# Reading a minibinder's interface with a bacilliredoxin

The starting design is a 63-residue minibinder that lays two helices and their connecting loop against the bacterial protein bacilliredoxin SAOUHSC_01610. None of these binders has been made or tested, so structures and outcomes alike are computed.

Target: MDMNFDLYMNGVVEQARNEIESAGYEQLTTAEDVDKVLKQDGTTLVMINSVCGCAGGIARPAASHALHYDVLPDRLVTVFAGQDKEATQRAREYFEGYAPSSPSFALVKDGKITEMIERHQIEGHDVMNVINQLQTLFNKYCEER

Starting binder: HPTAEELLRIVIRDAESDARDFVKNAGRPYSPSFSDEELYDIFYKNFFQMYFEEYLDYYRRNQ

Predicted complex (target, then binder):
Amino acid sequence: MDMNFDLYMNGVVEQARNEIESAGYEQLTTAEDVDKVLKQDGTTLVMINSVCGCAGGIARPAASHALHYDVLPDRLVTVFAGQDKEATQRAREYFEGYAPSSPSFALVKDGKITEMIERHQIEGHDVMNVINQLQTLFNKYCEER
Amino acid sequence: HPTAEELLRIVIRDAESDARDFVKNAGRPYSPSFSDEELYDIFYKNFFQMYFEEYLDYYRRNQ
Repeated sequence: MDMNFDLYMNGVVEQARNEIESAGYEQLTTAEDVDKVLKQDGTTLVMINSVCGCAGGIARPAASHALHYDVLPDRLVTVFAGQDKEATQRAREYFEGYAPSSPSFALVKDGKITEMIERHQIEGHDVMNVINQLQTLFNKYCEER
Repeated sequence: HPTAEELLRIVIRDAESDARDFVKNAGRPYSPSFSDEELYDIFYKNFFQMYFEEYLDYYRRNQ
């Protein structure tokens, strides 16, 4: 890889991490951290972060704005596909029945996957559409806060 | 469950899409001497490798 490309990509990664953490998602970087959260009772929204344009342009804004709602998951976490490979691989082991997809969202309830919003439901859609998909998922599985 | 062929199609599609986006948003400020075609090839190669490695791991675990 070109050294200039690597330097550029490090900046993209840093920005993507800061954005999702600022939105209130806890970044999970190890398989152990993933297990500590995803095995818990209740609901966890997992945002699968990515360097791709649809993650930055659609998924992360939607992840932030969907939280302006009265029905929310108990926990908000993120794994970074392509960067935190151990954590991402472990999280995907909970997403039984789903192919790898990034960016994406997974709602885990009581240690088991319920539904995902996959890349093909994000890419090519506007941010409001993905916010609505997230809030629909919250209404199905989560409780009023 | 997707087949290996279906996963490869997703790898190619996602790498192509990411490369096109990065050429539009990334190329000139950090690498003014590269053409759009040269930047696309660099981004595509790297995104393809990333997705291929990730999806090969998925395929192996779901054999």

On the binder's first helix, Asp14 and Asp18 form salt bridges with target Arg119, while Phe22 sits in a hydrophobic patch around target Met9 and Val51. The binder's loop rests Tyr30 against target Asn4, Phe5 and Tyr8. Its second helix runs from target Phe5 toward target Arg92 and Pro100.

Each step alters the baseline, meaning the best binder so far, and is compared with it.

## Step 1: D18L

Q: What happens to predicted affinity when D18L is introduced into the first helix?

A: It falls sharply, and the baseline stands. Binder Asp18 lies against target Cys52 and pairs with target Arg119. Leucine touches target Val51 and Cys52 but cannot form the salt bridge. The added hydrophobic contact seems a poor exchange for the charge.

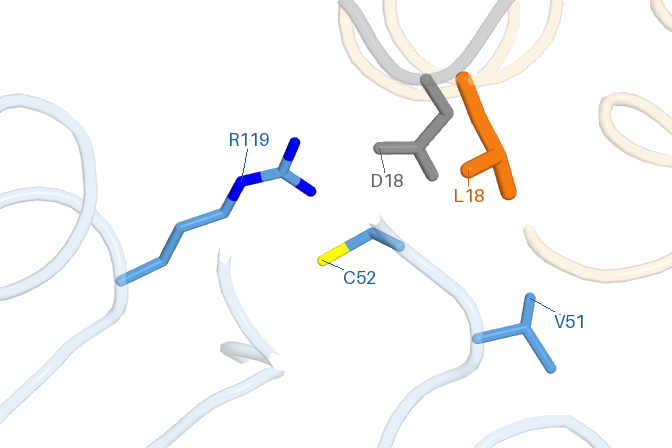
D18L near target Val51, Cys52 and Arg119, with the old side chain gray, the new one orange and target residues blue. These views use one predicted model apiece and draw its polar contacts as dashes; only those that persist from model to model count as bonds in the text.

## Step 2: N25S

Q: Does N25S, in the first helix, favour or disfavour predicted binding?

A: It does neither and is not kept. Neither asparagine nor the smaller serine holds a lasting contact with the target, which probably explains the tie.

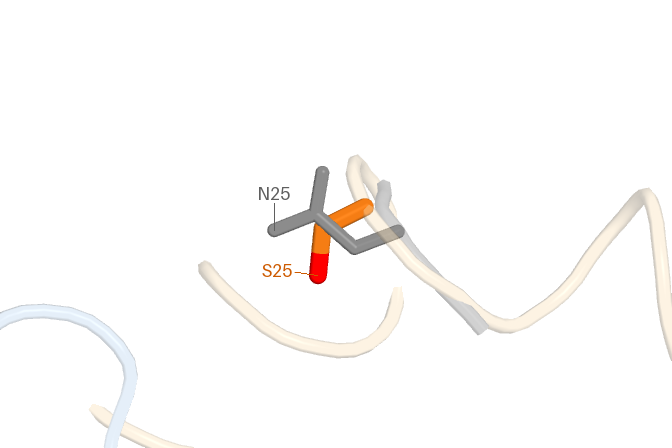
N25S, with no target residue near enough to draw.

## Step 3: A26V

Q: Does A26V, in the first helix, sacrifice binding strength?

A: No, predicted strength is preserved. Binder Ala26 leans against target Tyr8, and valine does the same. Its extra bulk brings no evident benefit, so the baseline keeps alanine.

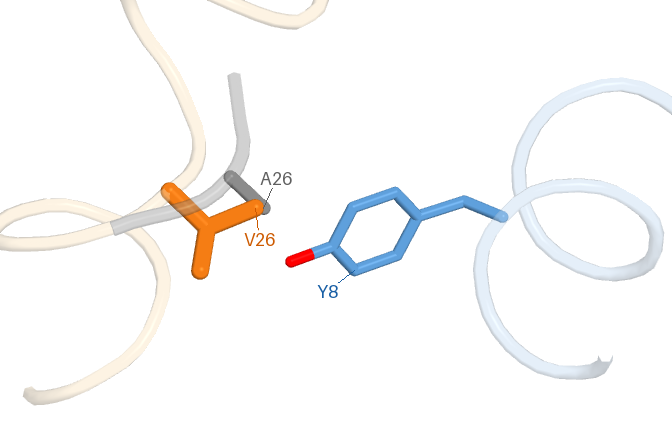
A26V beside target Tyr8.

## Step 4: F34W and F47L

Q: Can the variant with F34W and F47L out-bind the baseline?

A: No, it is predicted to tie, and neither substitution is kept. At binder loop position 34, either ring only grazes target Asp2. In the second helix, leucine gives up the contact binder Phe47 makes with target Val51, a loss that appears tolerable in this pairing.

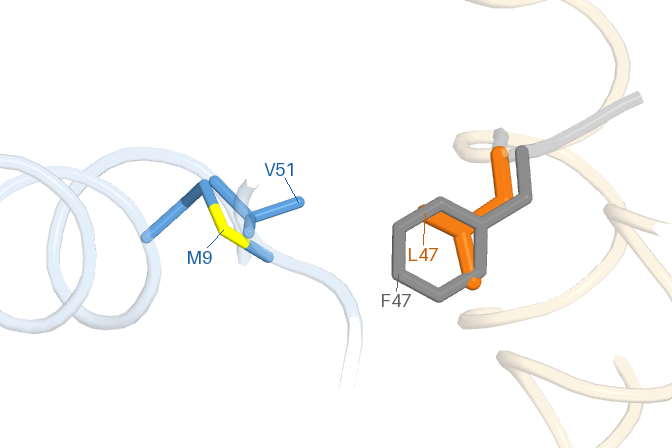
F47L near target Met9 and Val51.

## Step 5: D57V

Q: How does predicted affinity respond when D57V enters the second helix?

A: It rises, and D57V joins the baseline. Binder Asp57 hardly reaches target Gln89, whereas valine settles against it. Binder Arg61 also gains close contact with target Glu93. A nonpolar side chain may suit the carbon stem of the glutamine better than a carboxylate, which prefers water.

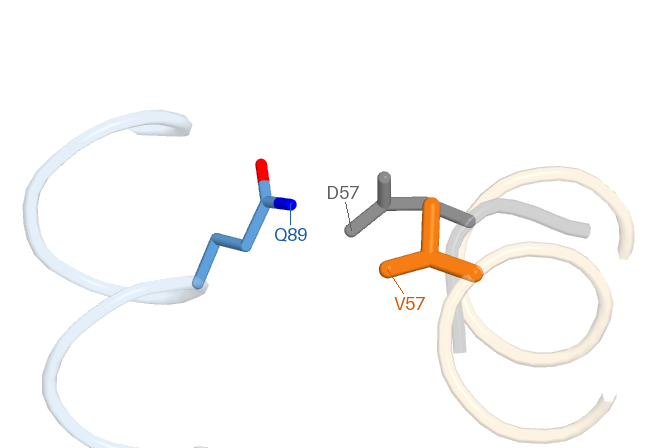
D57V beside target Gln89.

## Step 6: F43Y

Q: Is F43Y, in the second helix, expected to favour or disfavour binding?

A: It disfavours predicted binding, so binder Phe43 stays. Both rings meet target Phe5, but binder Tyr30 loses its contact with target Tyr8. The added hydroxyl may fit poorly in this hydrophobic cluster and disturb its neighbours.

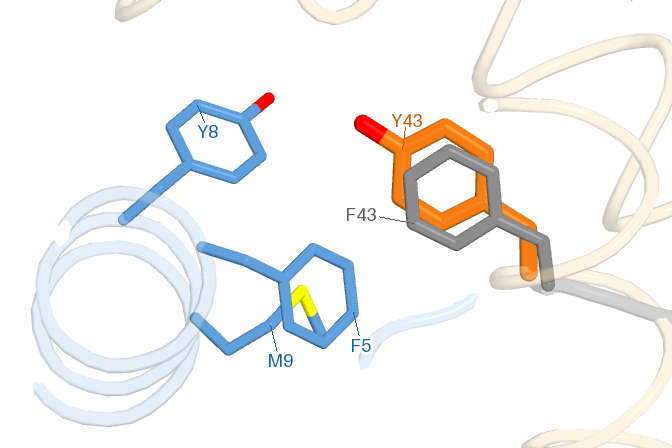
F43Y among target Phe5, Tyr8 and Met9.

## Step 7: A26H and S31N

Q: Do A26H and S31N together sacrifice binding strength?

A: No, predicted strength improves, and both enter the baseline. Binder His26 keeps alanine's contact with target Tyr8 and adds a hydrogen bond to it, which a valine side chain cannot offer. Binder Tyr30 gains a hydrogen bond to target Asp2. Binder loop position 31 has no stable partner on the target before or after. Histidine is therefore a plausible contributor, but the pair shares the credit.

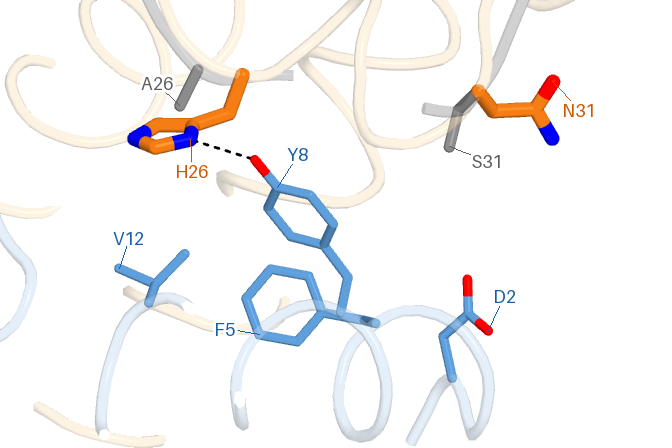
A26H and S31N with target Asp2, Phe5, Tyr8 and Val12.

## Step 8: D18W

Q: Can the D18W variant out-bind the baseline?

A: No, it is predicted to fall far short and is dropped. Tryptophan touches target Cys52 and Arg119, but the binder shifts, and its positions 14 and 18 both lose their salt bridges to that arginine. Taken with D18L, this suggests that the site needs a small acidic side chain.

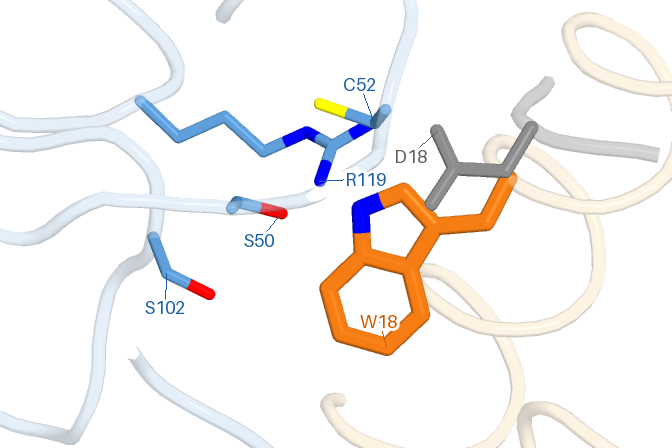
D18W among target Ser50, Cys52, Ser102 and Arg119.

## Step 9: D14N and Y30F

Q: What happens to predicted affinity when D14N and Y30F are introduced?

A: It holds steady, and the baseline is unchanged. Binder Asn14 still touches target Arg119, losing the salt bridge but also a likely repulsion from target Glu123. Binder Phe30 loses the hydrogen bond to target Asp2 while its ring stays against target Asn4, Phe5 and Tyr8. Both polar links look dispensable here, although opposing effects could cancel.

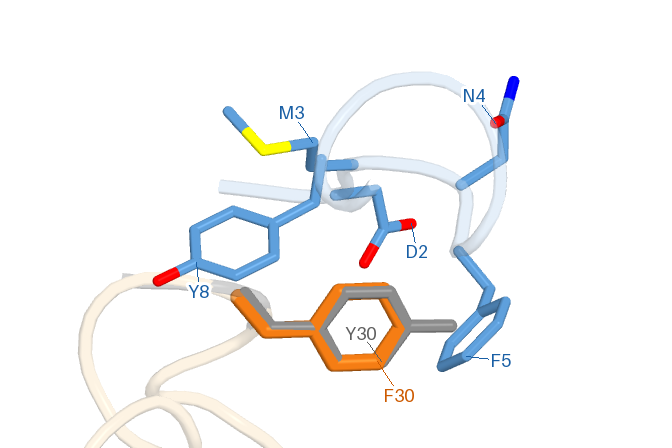
Y30F with target Asp2, Met3, Asn4, Phe5 and Tyr8.

## Step 10: Y55A

Q: Does Y55A, in the second helix, favour or disfavour binding?

A: It favours predicted binding and is carried forward. Binder Tyr55 touches target Pro100 in the starting design but has no persistent contact in this baseline, and alanine only brushes that proline. The contacts do not explain the gain. Perhaps removing a bulky ring lets the helix settle more comfortably.

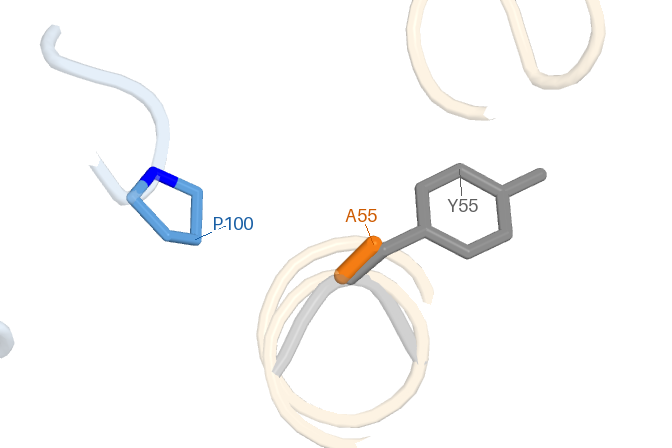
Y55A near target Pro100.

## Step 11: Y30K

Q: Does Y30K, in the loop, cost binding strength?

A: Yes, predicted strength is sacrificed, so binder Tyr30 remains. Lysine keeps neither the hydrogen bond to target Asp2 nor the contacts with target Asn4, Phe5 and Tyr8. Binder His26 also sits less snugly against target Tyr8. A flexible, charged chain apparently cannot replace a flat ring on this surface.

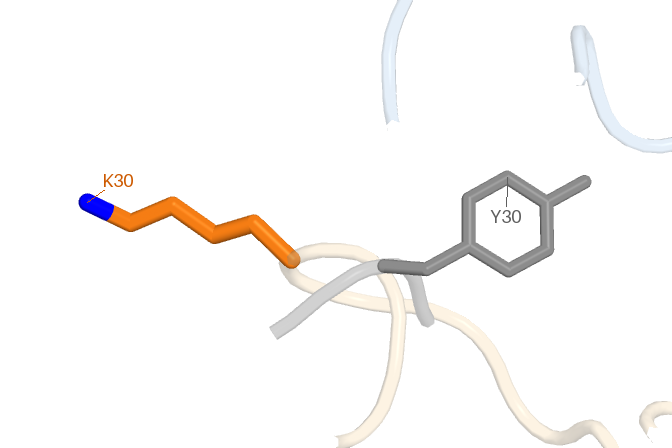
Y30K, with the old binder overlaid on the new pose and no target residue near enough to draw.

## Step 12: Y30L and Y58L

Q: Can a variant carrying Y30L and Y58L out-bind the baseline?

A: No, its predicted binding is far weaker, and both are discarded. In the loop, binder Leu30 retains target Phe5 and Tyr8 but loses target Asn4 and the bond to target Asp2. In the second helix, binder Leu58 retains target Pro100 but loses target Ala99. Leucine probably covers these patches less well than a ring, though the loss cannot be assigned to either substitution alone.

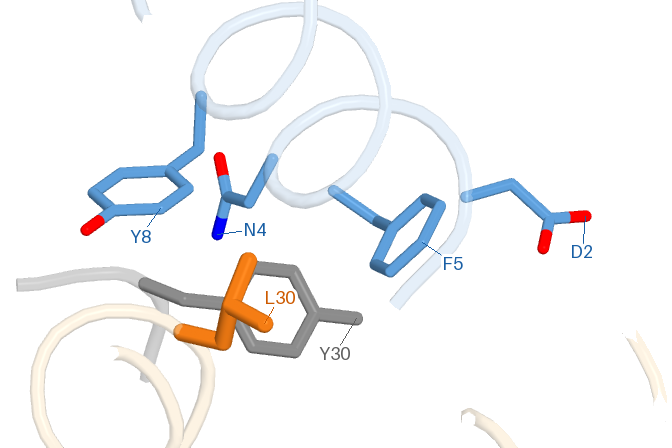
Y30L with target Asp2, Asn4, Phe5 and Tyr8.

## Step 13: Q49M and E53D

Q: What do Q49M and E53D, both in the second helix, do to predicted affinity?

A: It stays level, and neither is adopted. Binder position 49 has no firm target contact in either form. Binder Glu53 forms a salt bridge with target Lys85 that the shorter aspartate loses, so this bridge seems to add little.

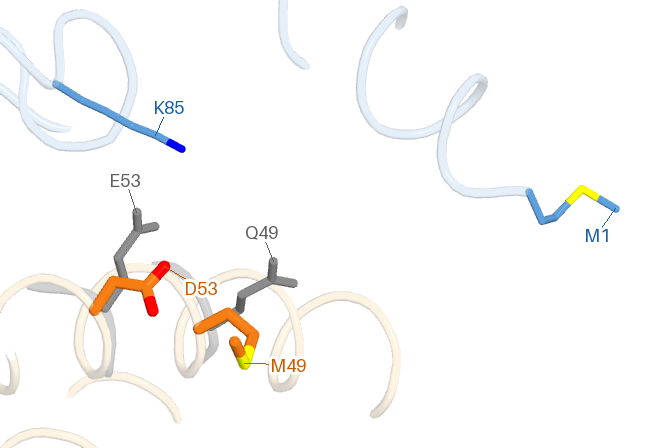
E53D and Q49M with target Met1 and Lys85.

## Step 14: F43L

Q: Does F43L favour or disfavour modelled binding?

A: It disfavours it and is set aside. Leucine keeps the contact with target Phe5 and adds one with target Tyr8. Binder His26 loses its hydrogen bond to that tyrosine, while the backbone of binder Gly27 gains one. With F43Y also weaker in prediction, phenylalanine's shape and nonpolar ring seem to organise this cluster best.

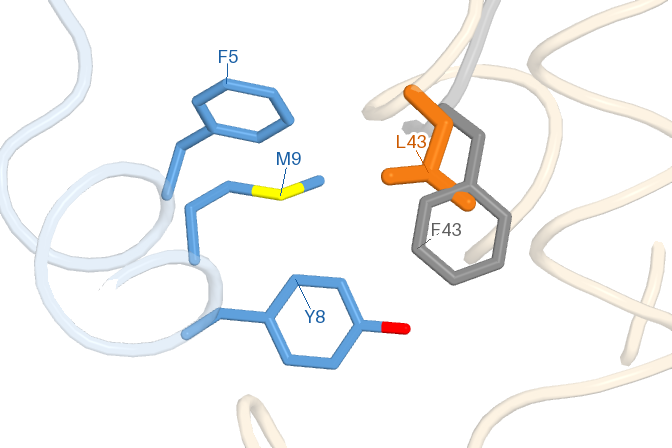
F43L among target Phe5, Tyr8 and Met9.

## Step 15: E54D

Q: Does E54D, in the second helix, sacrifice binding strength?

A: No, computed strength is preserved. Both acids form a salt bridge with target Arg92 and lie against target Pro100, so the shorter reach appears sufficient. With nothing gained, binder Glu54 stays.

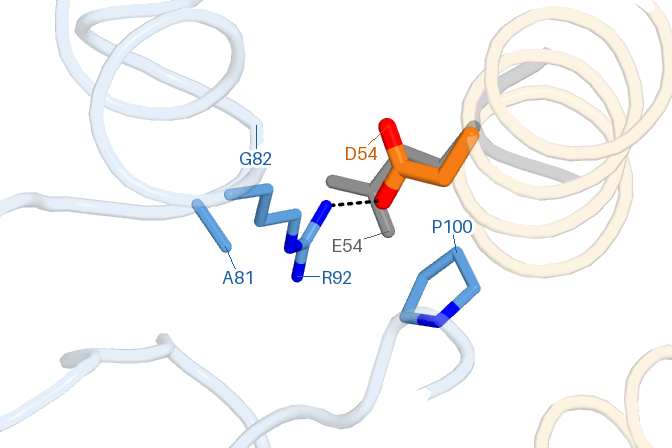
E54D with target Ala81, Gly82, Arg92 and Pro100.

## Step 16: L7F

Q: Can the L7F variant out-bind the baseline?

A: No, the prediction is a tie, and leucine is retained. Binder Leu7, in the first helix, just skims target Ala99, whereas phenylalanine rests on target Ala99 and Pro100. The contacts do not reveal why the wider coverage brings no benefit.

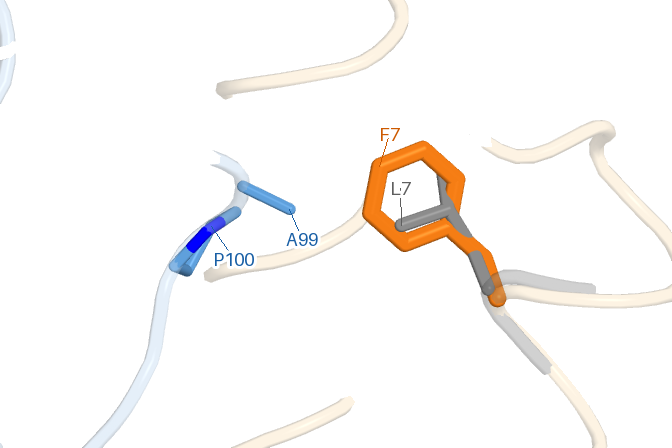
L7F beside target Ala99 and Pro100.

## Step 17: D14E and N46P

Q: What happens to predicted affinity when D14E and N46P are introduced?

A: It holds steady, and neither is carried forward. Binder Glu14 touches target Arg119 but loses both the salt bridge and the close approach to target Glu123. Binder Pro46 meets target Phe5 as asparagine does. Proline often disrupts helices, yet seems tolerated in this pairing.

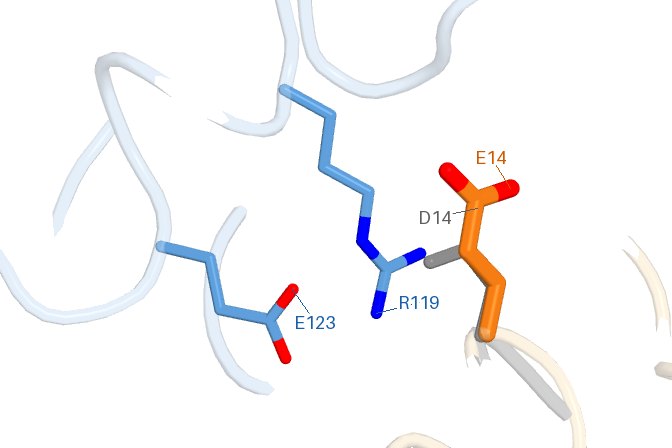
D14E near target Arg119 and Glu123.

## What this target wants from a binder

The best design overall is the baseline from step 10, carrying A26H, S31N, Y55A and D57V. It is predicted to bind far better than the start, with a confidently modelled interface.

Final binder: HPTAEELLRIVIRDAESDARDFVKNHGRPYNPSFSDEELYDIFYKNFFQMYFEEALVYYRRNQ

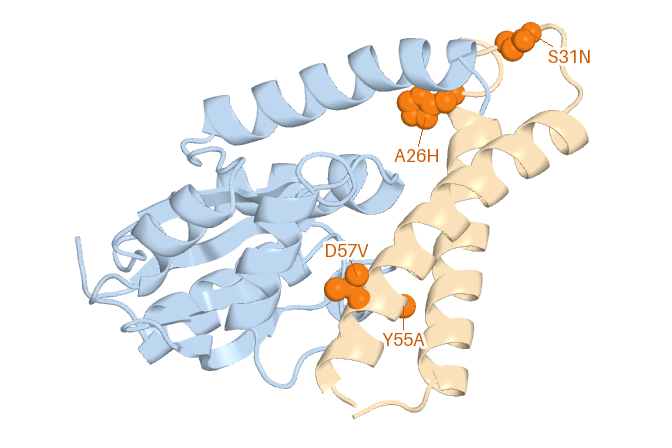
The final complex, with the target pale blue, the binder pale orange and side chains that differ from the start as orange spheres.

The predictions favour a small acid at binder position 18, facing target Arg119. They also favour an aromatic cluster around target Phe5 and Tyr8, built from binder Phe43 and a ring at position 30, with hydrogen-bonding His26 favoured when introduced alongside Asn31. Further along the binder's second helix, they prefer alanine to tyrosine at 55 and valine to aspartate at 57, beside target Gln89. Binder Tyr58, over target Ala99 and Pro100, looks worth keeping, although it is never changed alone.

Binder Ser17, Phe22, Met50, Tyr51 and Arg61 also line the interface, but no step tests them. Binder positions 14, 53 and 54 accept the substitutions tried, so a salt bridge alone does not mark a position as critical.

The predictions argue against hydrophobic bulk at binder position 18, lysine at 30, tyrosine or leucine at 43, and replacing the rings at both 30 and 58 with leucine.